Q: What chemical problem does the bacterial ribonuclease P protein component pose for a binder?

A: The site combines an exposed strand edge, a hydrophobic patch and many arginines, so a partner has to reconcile backbone hydrogen bonding, nonpolar packing and dense positive charge. Every structure and outcome here is computed from models of the complex, not measured.

Q: The target sequence is: MIARALRLRRPFEFERVRKQGRSWATPLVVMAVLPNDLEHNRYGFAVGRRIGKATARNRVKRWMREAVRHLHPRLRQGYDIVFIARGAVASPDVTYHQVFDAIATLTARAKLQTAAPAPPASGTRGTPE

The starting minibinder is: SEEEEEEREREEFKEMIKDFLINFLLNGRKVEDNPEGKLTDEEAQEMLDELLSGEMDVEVESRIQ

The two are predicted to dock like this:
Amino acid sequence: MIARALRLRRPFEFERVRKQGRSWATPLVVMAVLPNDLEHNRYGFAVGRRIGKATARNRVKRWMREAVRHLHPRLRQGYDIVFIARGAVASPDVTYHQVFDAIATLTARAKLQTAAPAPPASGTRGTPE
Amino acid sequence: SEEEEEEREREEFKEMIKDFLINFLLNGRKVEDNPEGKLTDEEAQEMLDELLSGEMDVEVESRIQ
Repeated sequence: MIARALRLRRPFEFERVRKQGRSWATPLVVMAVLPNDLEHNRYGFAVGRRIGKATARNRVKRWMREAVRHLHPRLRQGYDIVFIARGAVASPDVTYHQVFDAIATLTARAKLQTAAPAPPASGTRGTPE
Repeated sequence: SEEEEEEREREEFKEMIKDFLINFLLNGRKVEDNPEGKLTDEEAQEMLDELLSGEMDVEVESRIQ
């Protein structure tokens, strides 16, 4: 079985995902999260063929990427985060704002959002920390 | 080159994302799911089939800003 072969090839990664991976879902999007050892987040966007034709799939990928770009400055860093589109996202009634709201909700439920107002610049420091 | 190294890193991350998705879809969508949006076993199997057959678009973004 392909899954068993993957466990044999990458047993450390498979065990890390099993122990530390977590997920959240809305009707439009699933978010899976795994801590990484980096100082920044990395993002994945997955859209299956059942969503629709290439035009529709490209639109959904673009929407998810744009939502993440907007939210990224407010997210905790150090995670690999994957968003998987669900079939309901293909409905003609679904808009960018609904996808944005779904992703914002997922990151909030996962406690990935920070309260990150711009700190006031204080006299002598050159860069904020 | 720096451009070649970045492409190599992006492809490695894409492969890791596929492995992550396979593990997630096969072995459990952990308890953190919201019940109103819970992924069913049938939907998870469809996603897994698409991923394994190369019928899932996967894009990665490893460096924002």

The first step makes E36D and D57E in the binder. What happens?

A: The predicted effect is positive, and this becomes the current lead. Binder D36, in a loop, only grazes target P27. On the binder's strand, the longer E57 keeps the backbone pairing with target V47 and salt bridges to R57 and K61. Helix contacts shift too, so neither mutation can be credited alone.

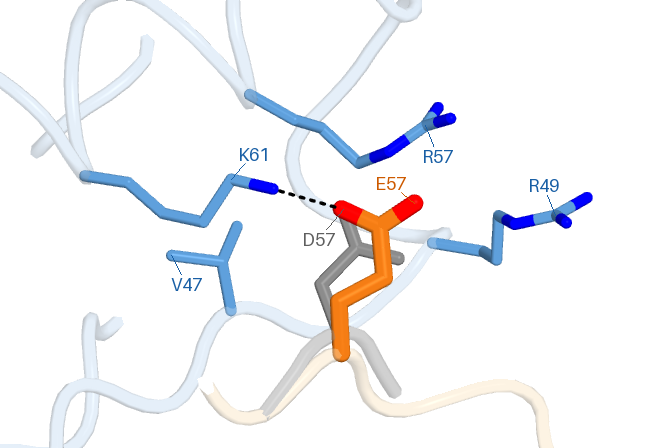
D57E beside target V47, R57 and K61, with the old side chain gray, the new one orange and target residues blue. Dashes in these pictures mark polar contacts in a single prediction; a bond that most other predictions lack is treated as absent in the text.

Q: What about D33Q with R63H?

A: Together they have a negative predicted effect. Binder loop residue D33 has a salt bridge and a backbone hydrogen bond to target R109, which glutamine hardly reaches. Position 63 has no stable contact either way, making the lost acid the likelier cause.

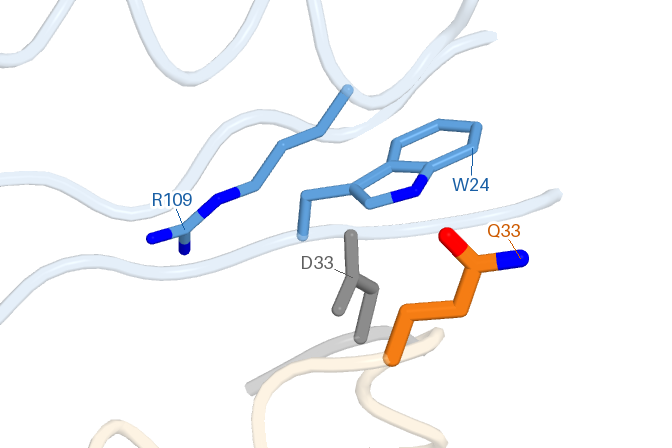
D33Q with target W24 and R109.

Q: How does E61I fare on the strand?

A: Its predicted effect is negative. Isoleucine keeps the backbone pairing with target Y43 and rests against F45 and R65, but gives up the salt bridge to R69. Nonpolar contact seems a poor substitute for charge here.

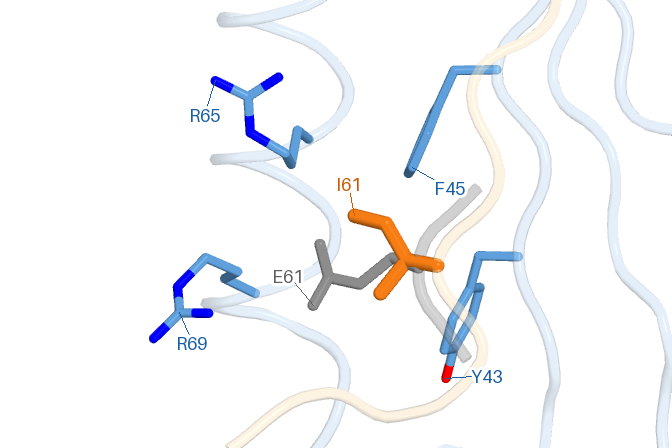
E61I with target Y43, F45, R65 and R69.

Q: And D19T, N23Y and E59Y together?

A: The prediction is negative. In the binder's first helix, T19 loses the salt bridge to target R10, while Y23 moves from R18 to F14 and V17. On the strand, Y59 lies against target F45, K61 and R65 but forfeits salt bridges to the latter two. Lost charge pairing may outweigh the added packing.

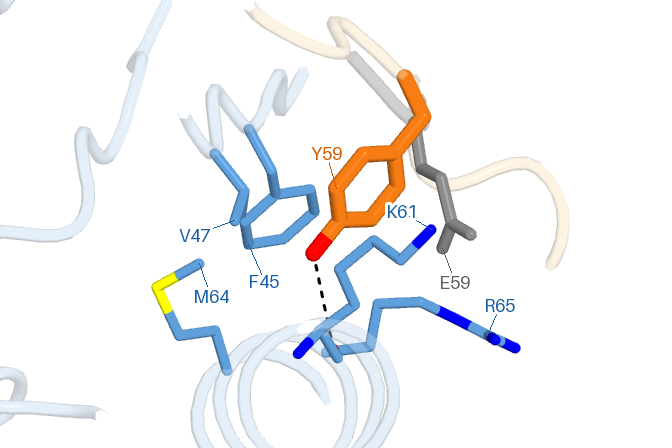
E59Y with target F45, K61 and R65.

Q: What does E57W do?

A: It has a negative predicted effect. Tryptophan keeps the backbone pairing and contacts target F45, V47 and K61, but the salt bridges to R57 and K61 vanish, as does binder E59's bridge to K61. This basic patch appears to prefer an acid to a large ring.

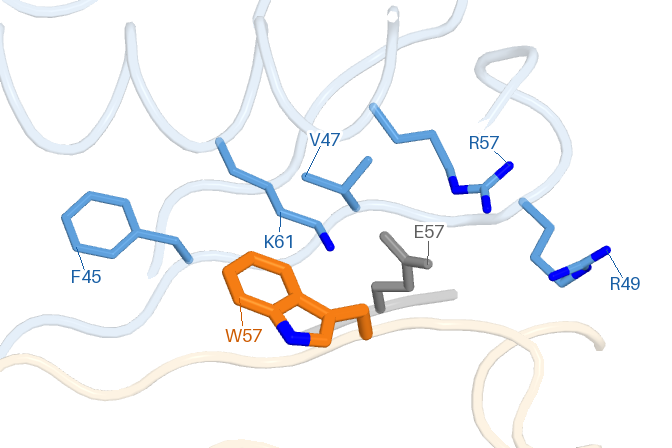
E57W with target F45, V47, R57 and K61.

Q: What comes of D19H with E55R?

A: The predicted effect is neutral, so the current lead stays. Binder H19 trades the salt bridge with target R10 for contact with F14. In the loop before the strand, R55 retains both packing and backbone hydrogen bonding with target R49, which may explain why reversing the charge is tolerated.

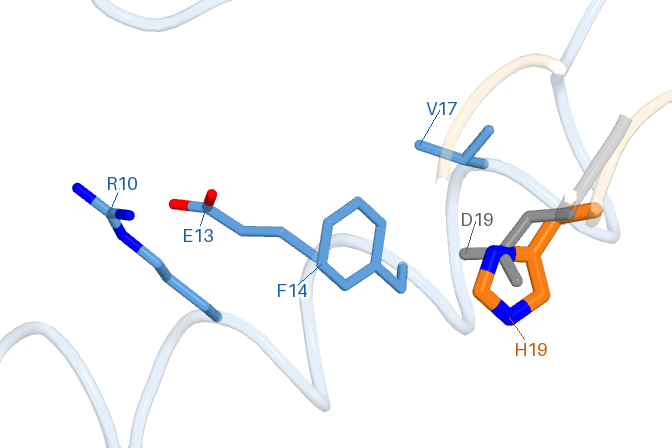
D19H with target R10, F14 and V17.

Q: Suppose the step is E9F, D19N and D36Q?

A: Again the prediction is neutral. Binder F9, in the first helix, settles against target R42, which glutamate only brushed. N19 and Q36 make no lasting contact, suggesting that the bridge from position 19 to target R10 is dispensable.

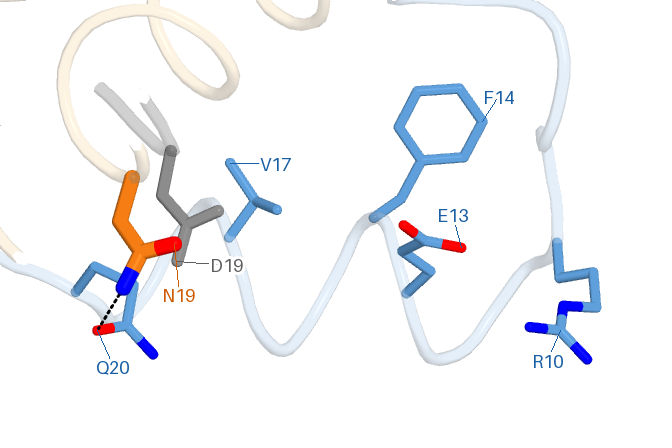
D19N with target R10, F14 and V17.

Q: And D19N with V31L and P35Q?

A: These leave the prediction essentially unchanged. Binder N19 again loses target R10 and V17. In the loop, L31 adds target S23 to valine's contacts with W24 and A25, while Q35, like proline, only skims R109.

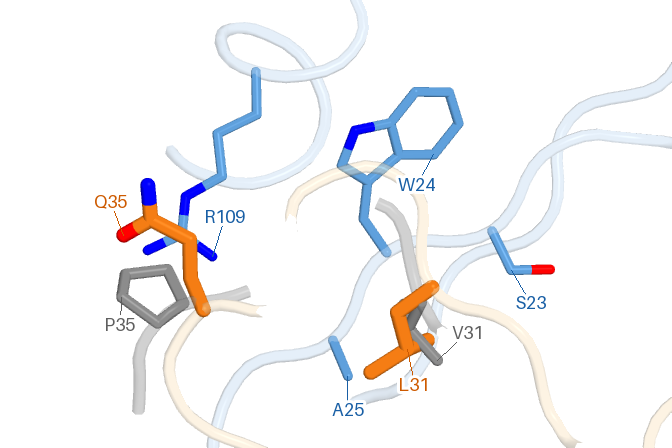
V31L and P35Q with target S23, W24, A25 and R109.

Q: What about E9N alone?

A: Its predicted effect is neutral. Asparagine turns a glancing contact with target R42 into a hydrogen bond, while binder E59 loses its bridge to K61. Position 9 seems permissive.

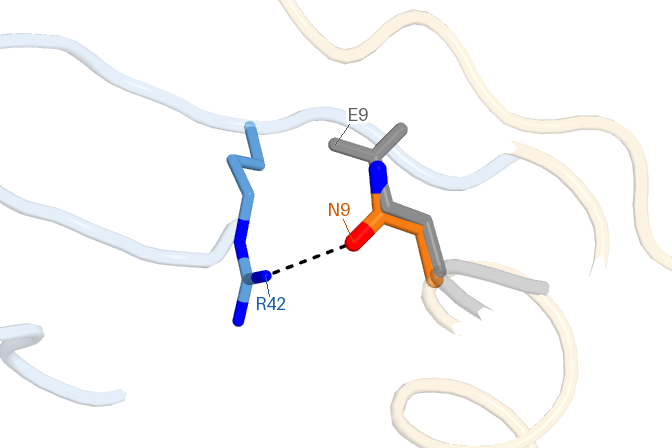
E9N with target R42.

Q: How does D33G turn out?

A: Negative, in the prediction. Glycine loses the salt bridge, packing and backbone hydrogen bond with target R109, and only brushes W24. Since glutamine also lets go of R109, aspartate probably helps anchor this loop.

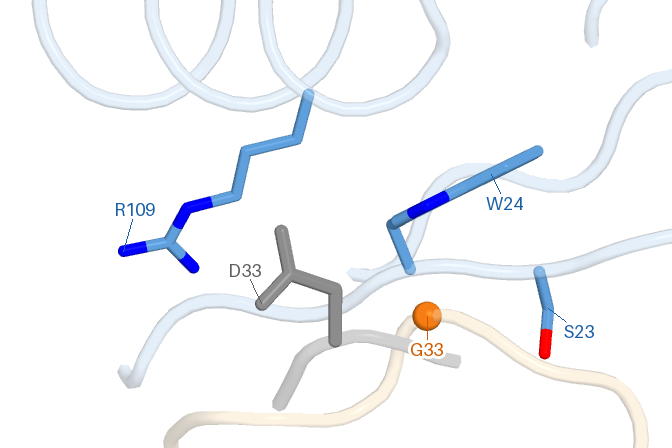
D33G with target W24 and R109.

Q: What follows from I22M in the first helix?

A: A negative predicted effect. Methionine contacts target I2 and L6 instead of F14, while binder E12 loses its bridge to target R42 and binder F13 loses G44 and D80. Similar shifts accompany other outcomes, so the contacts offer no clear explanation.

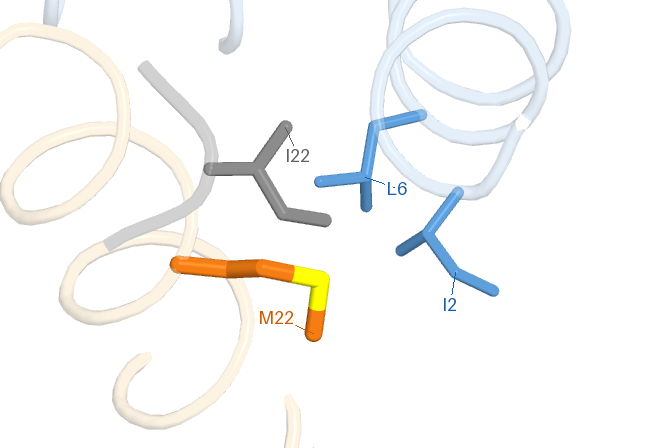
I22M with target I2 and L6, the old binder laid onto the new pose.

Q: What about E5R, V31L and N34S?

A: The predicted effect is positive, and all three enter the current lead. Binder R5, like the glutamate it replaces, has no stable contact. L31 again reaches target S23, and S34 adds a hydrogen bond to the backbone of target A25, where asparagine only packed. That bond may secure the loop, though no variant isolates it.

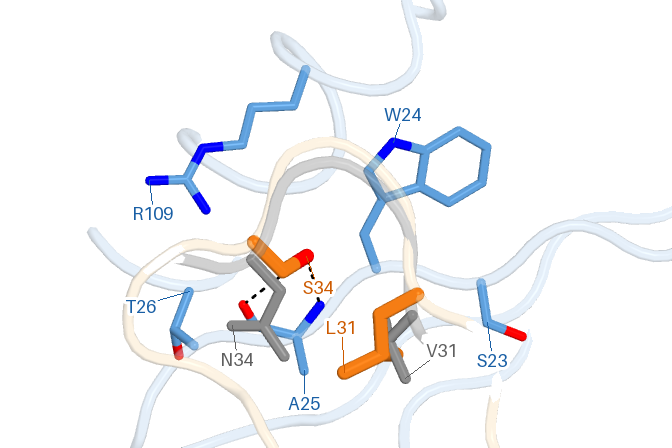
N34S and V31L with target S23, W24 and A25.

Q: What does M56R do at the start of the strand?

A: The prediction turns negative. Arginine keeps methionine's packing against target A46, V47 and G48 and adds hydrogen bonds to the A46 and A85 backbones. However, it puts positive charge near target R50, and binder E57 loses its bridge to R57. Repulsion plausibly outweighs the new bonds.

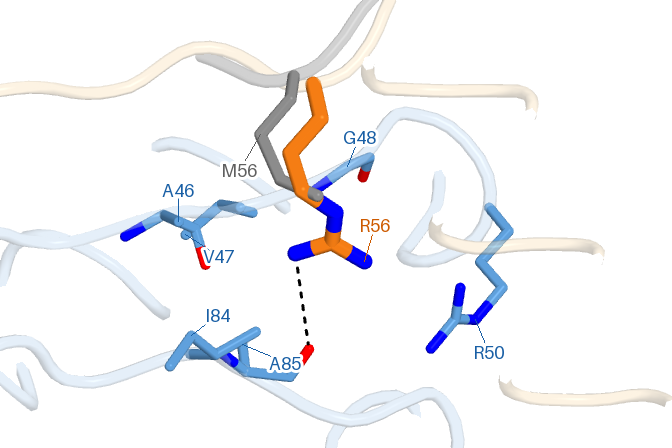
M56R with target A46, G48, R50 and A85.

Q: And E50Y in the second helix?

A: Its predicted effect is negative. Binder E50 forms a salt bridge with target R50 and hydrogen bonds to the R49 and R50 backbones. Tyrosine merely leans against those arginines, so the carboxylate's double role is probably what is missed.

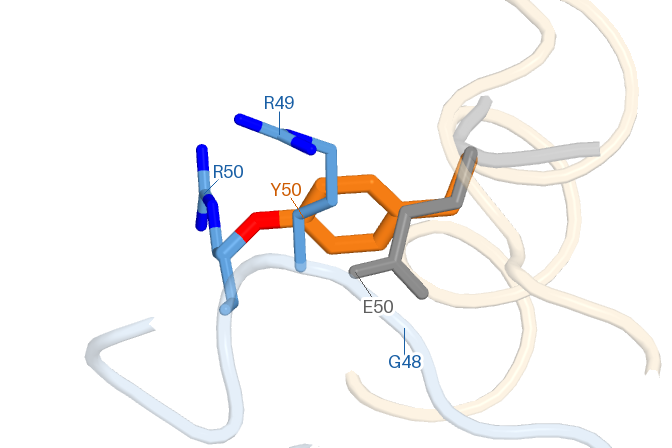
E50Y with target G48, R49 and R50.

Q: How do L31H, D36E and E61K fare?

A: The predicted effect is strongly negative. Binder H31 hydrogen bonds to target S23 but leaves W24, and E36 gains a salt bridge to R109. K61 keeps its backbone pairing but replaces the bridge to target R65 with a like charge. That reversal is a reasonable suspect given E61I, though the blame cannot be divided.

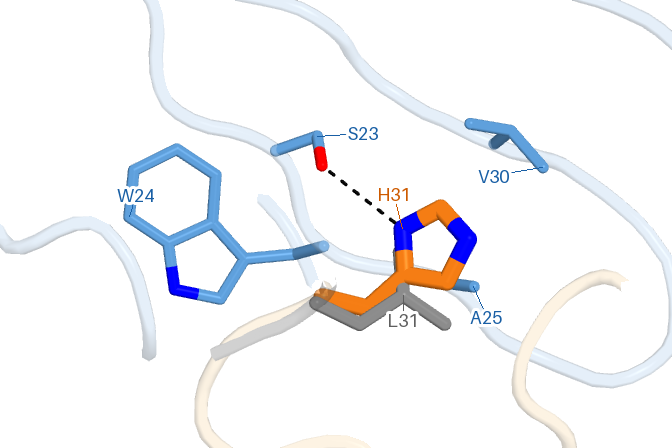
L31H with target S23, W24 and A25.

Q: What about M16H, N27W and E55Y?

A: This combination is negative in the prediction. In the first helix, binder H16 hydrogen bonds to target D80, where methionine packed. In the loops, W27 makes fuller contact with target R18, and Y55 preserves the contacts with R49. A polar ring at 16 may suit the nearby hydrophobic patch poorly, but the cause is unclear.

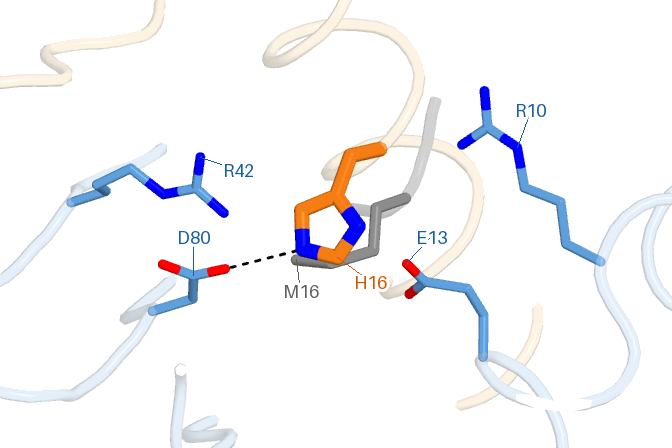
M16H with target R42 and D80.

Q: What does F24Y do in the first helix?

A: It has a positive predicted effect and becomes the current lead. Phenylalanine packs against target S23 and V30, whereas tyrosine holds no stable contact. Meanwhile binder E9 and E12 gain salt bridges to target R42, and binder F13 reaches G44. The benefit may therefore be indirect, through a reseated helix.

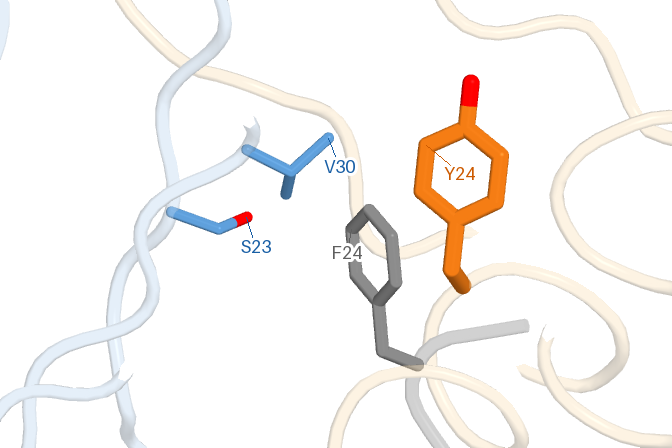
F24Y with target S23 and V30.

Q: Which design is best overall?

A: That one, carrying E5R, F24Y, V31L, N34S, E36D and D57E. Its predicted advantage over the start is large, and the modelled interface is confident.

Its sequence is: SEEEREEREREEFKEMIKDFLINYLLNGRKLEDSPDGKLTDEEAQEMLDELLSGEMEVEVESRIQ

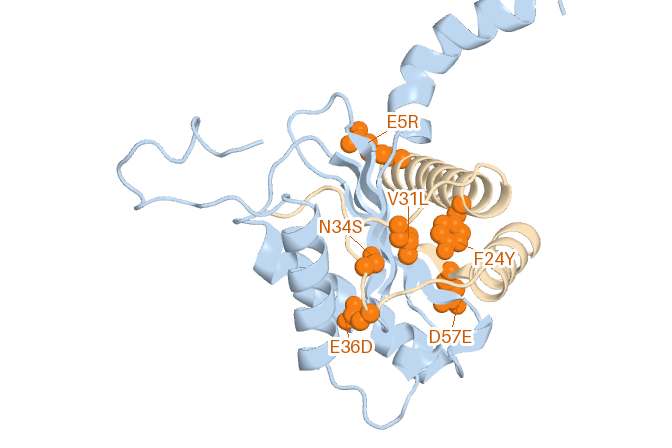
The whole final complex, target pale blue and binder pale orange, with side chains that differ from the start as orange spheres.

Q: What does this target want from a binder?

A: The predictions favor a strand paired with target Y43, F45 and V47, with glutamates at binder positions 57, 59 and 61 near the basic R57, K61 and R65. They also favor E50 against target R49 and R50, an uncharged M56 nearby, and D33 beside target R109.

In the final model, binder F13, M16, I17 and F20 cover the hydrophobic patch around target A32, V82 and I84, and E43 bridges to R50 and R86, though none of these is tested alone. Binder L31 and S34 follow target S23 to A25. Tyrosine is favored over phenylalanine at binder position 24, and isoleucine over methionine at 22, while positions 9, 19 and 55 appear more forgiving.

The predictions argue against placing positive charge near the target's arginines at binder positions 56 and 61, and against trading the well-placed acids for aromatic or nonpolar side chains, even when those add packing.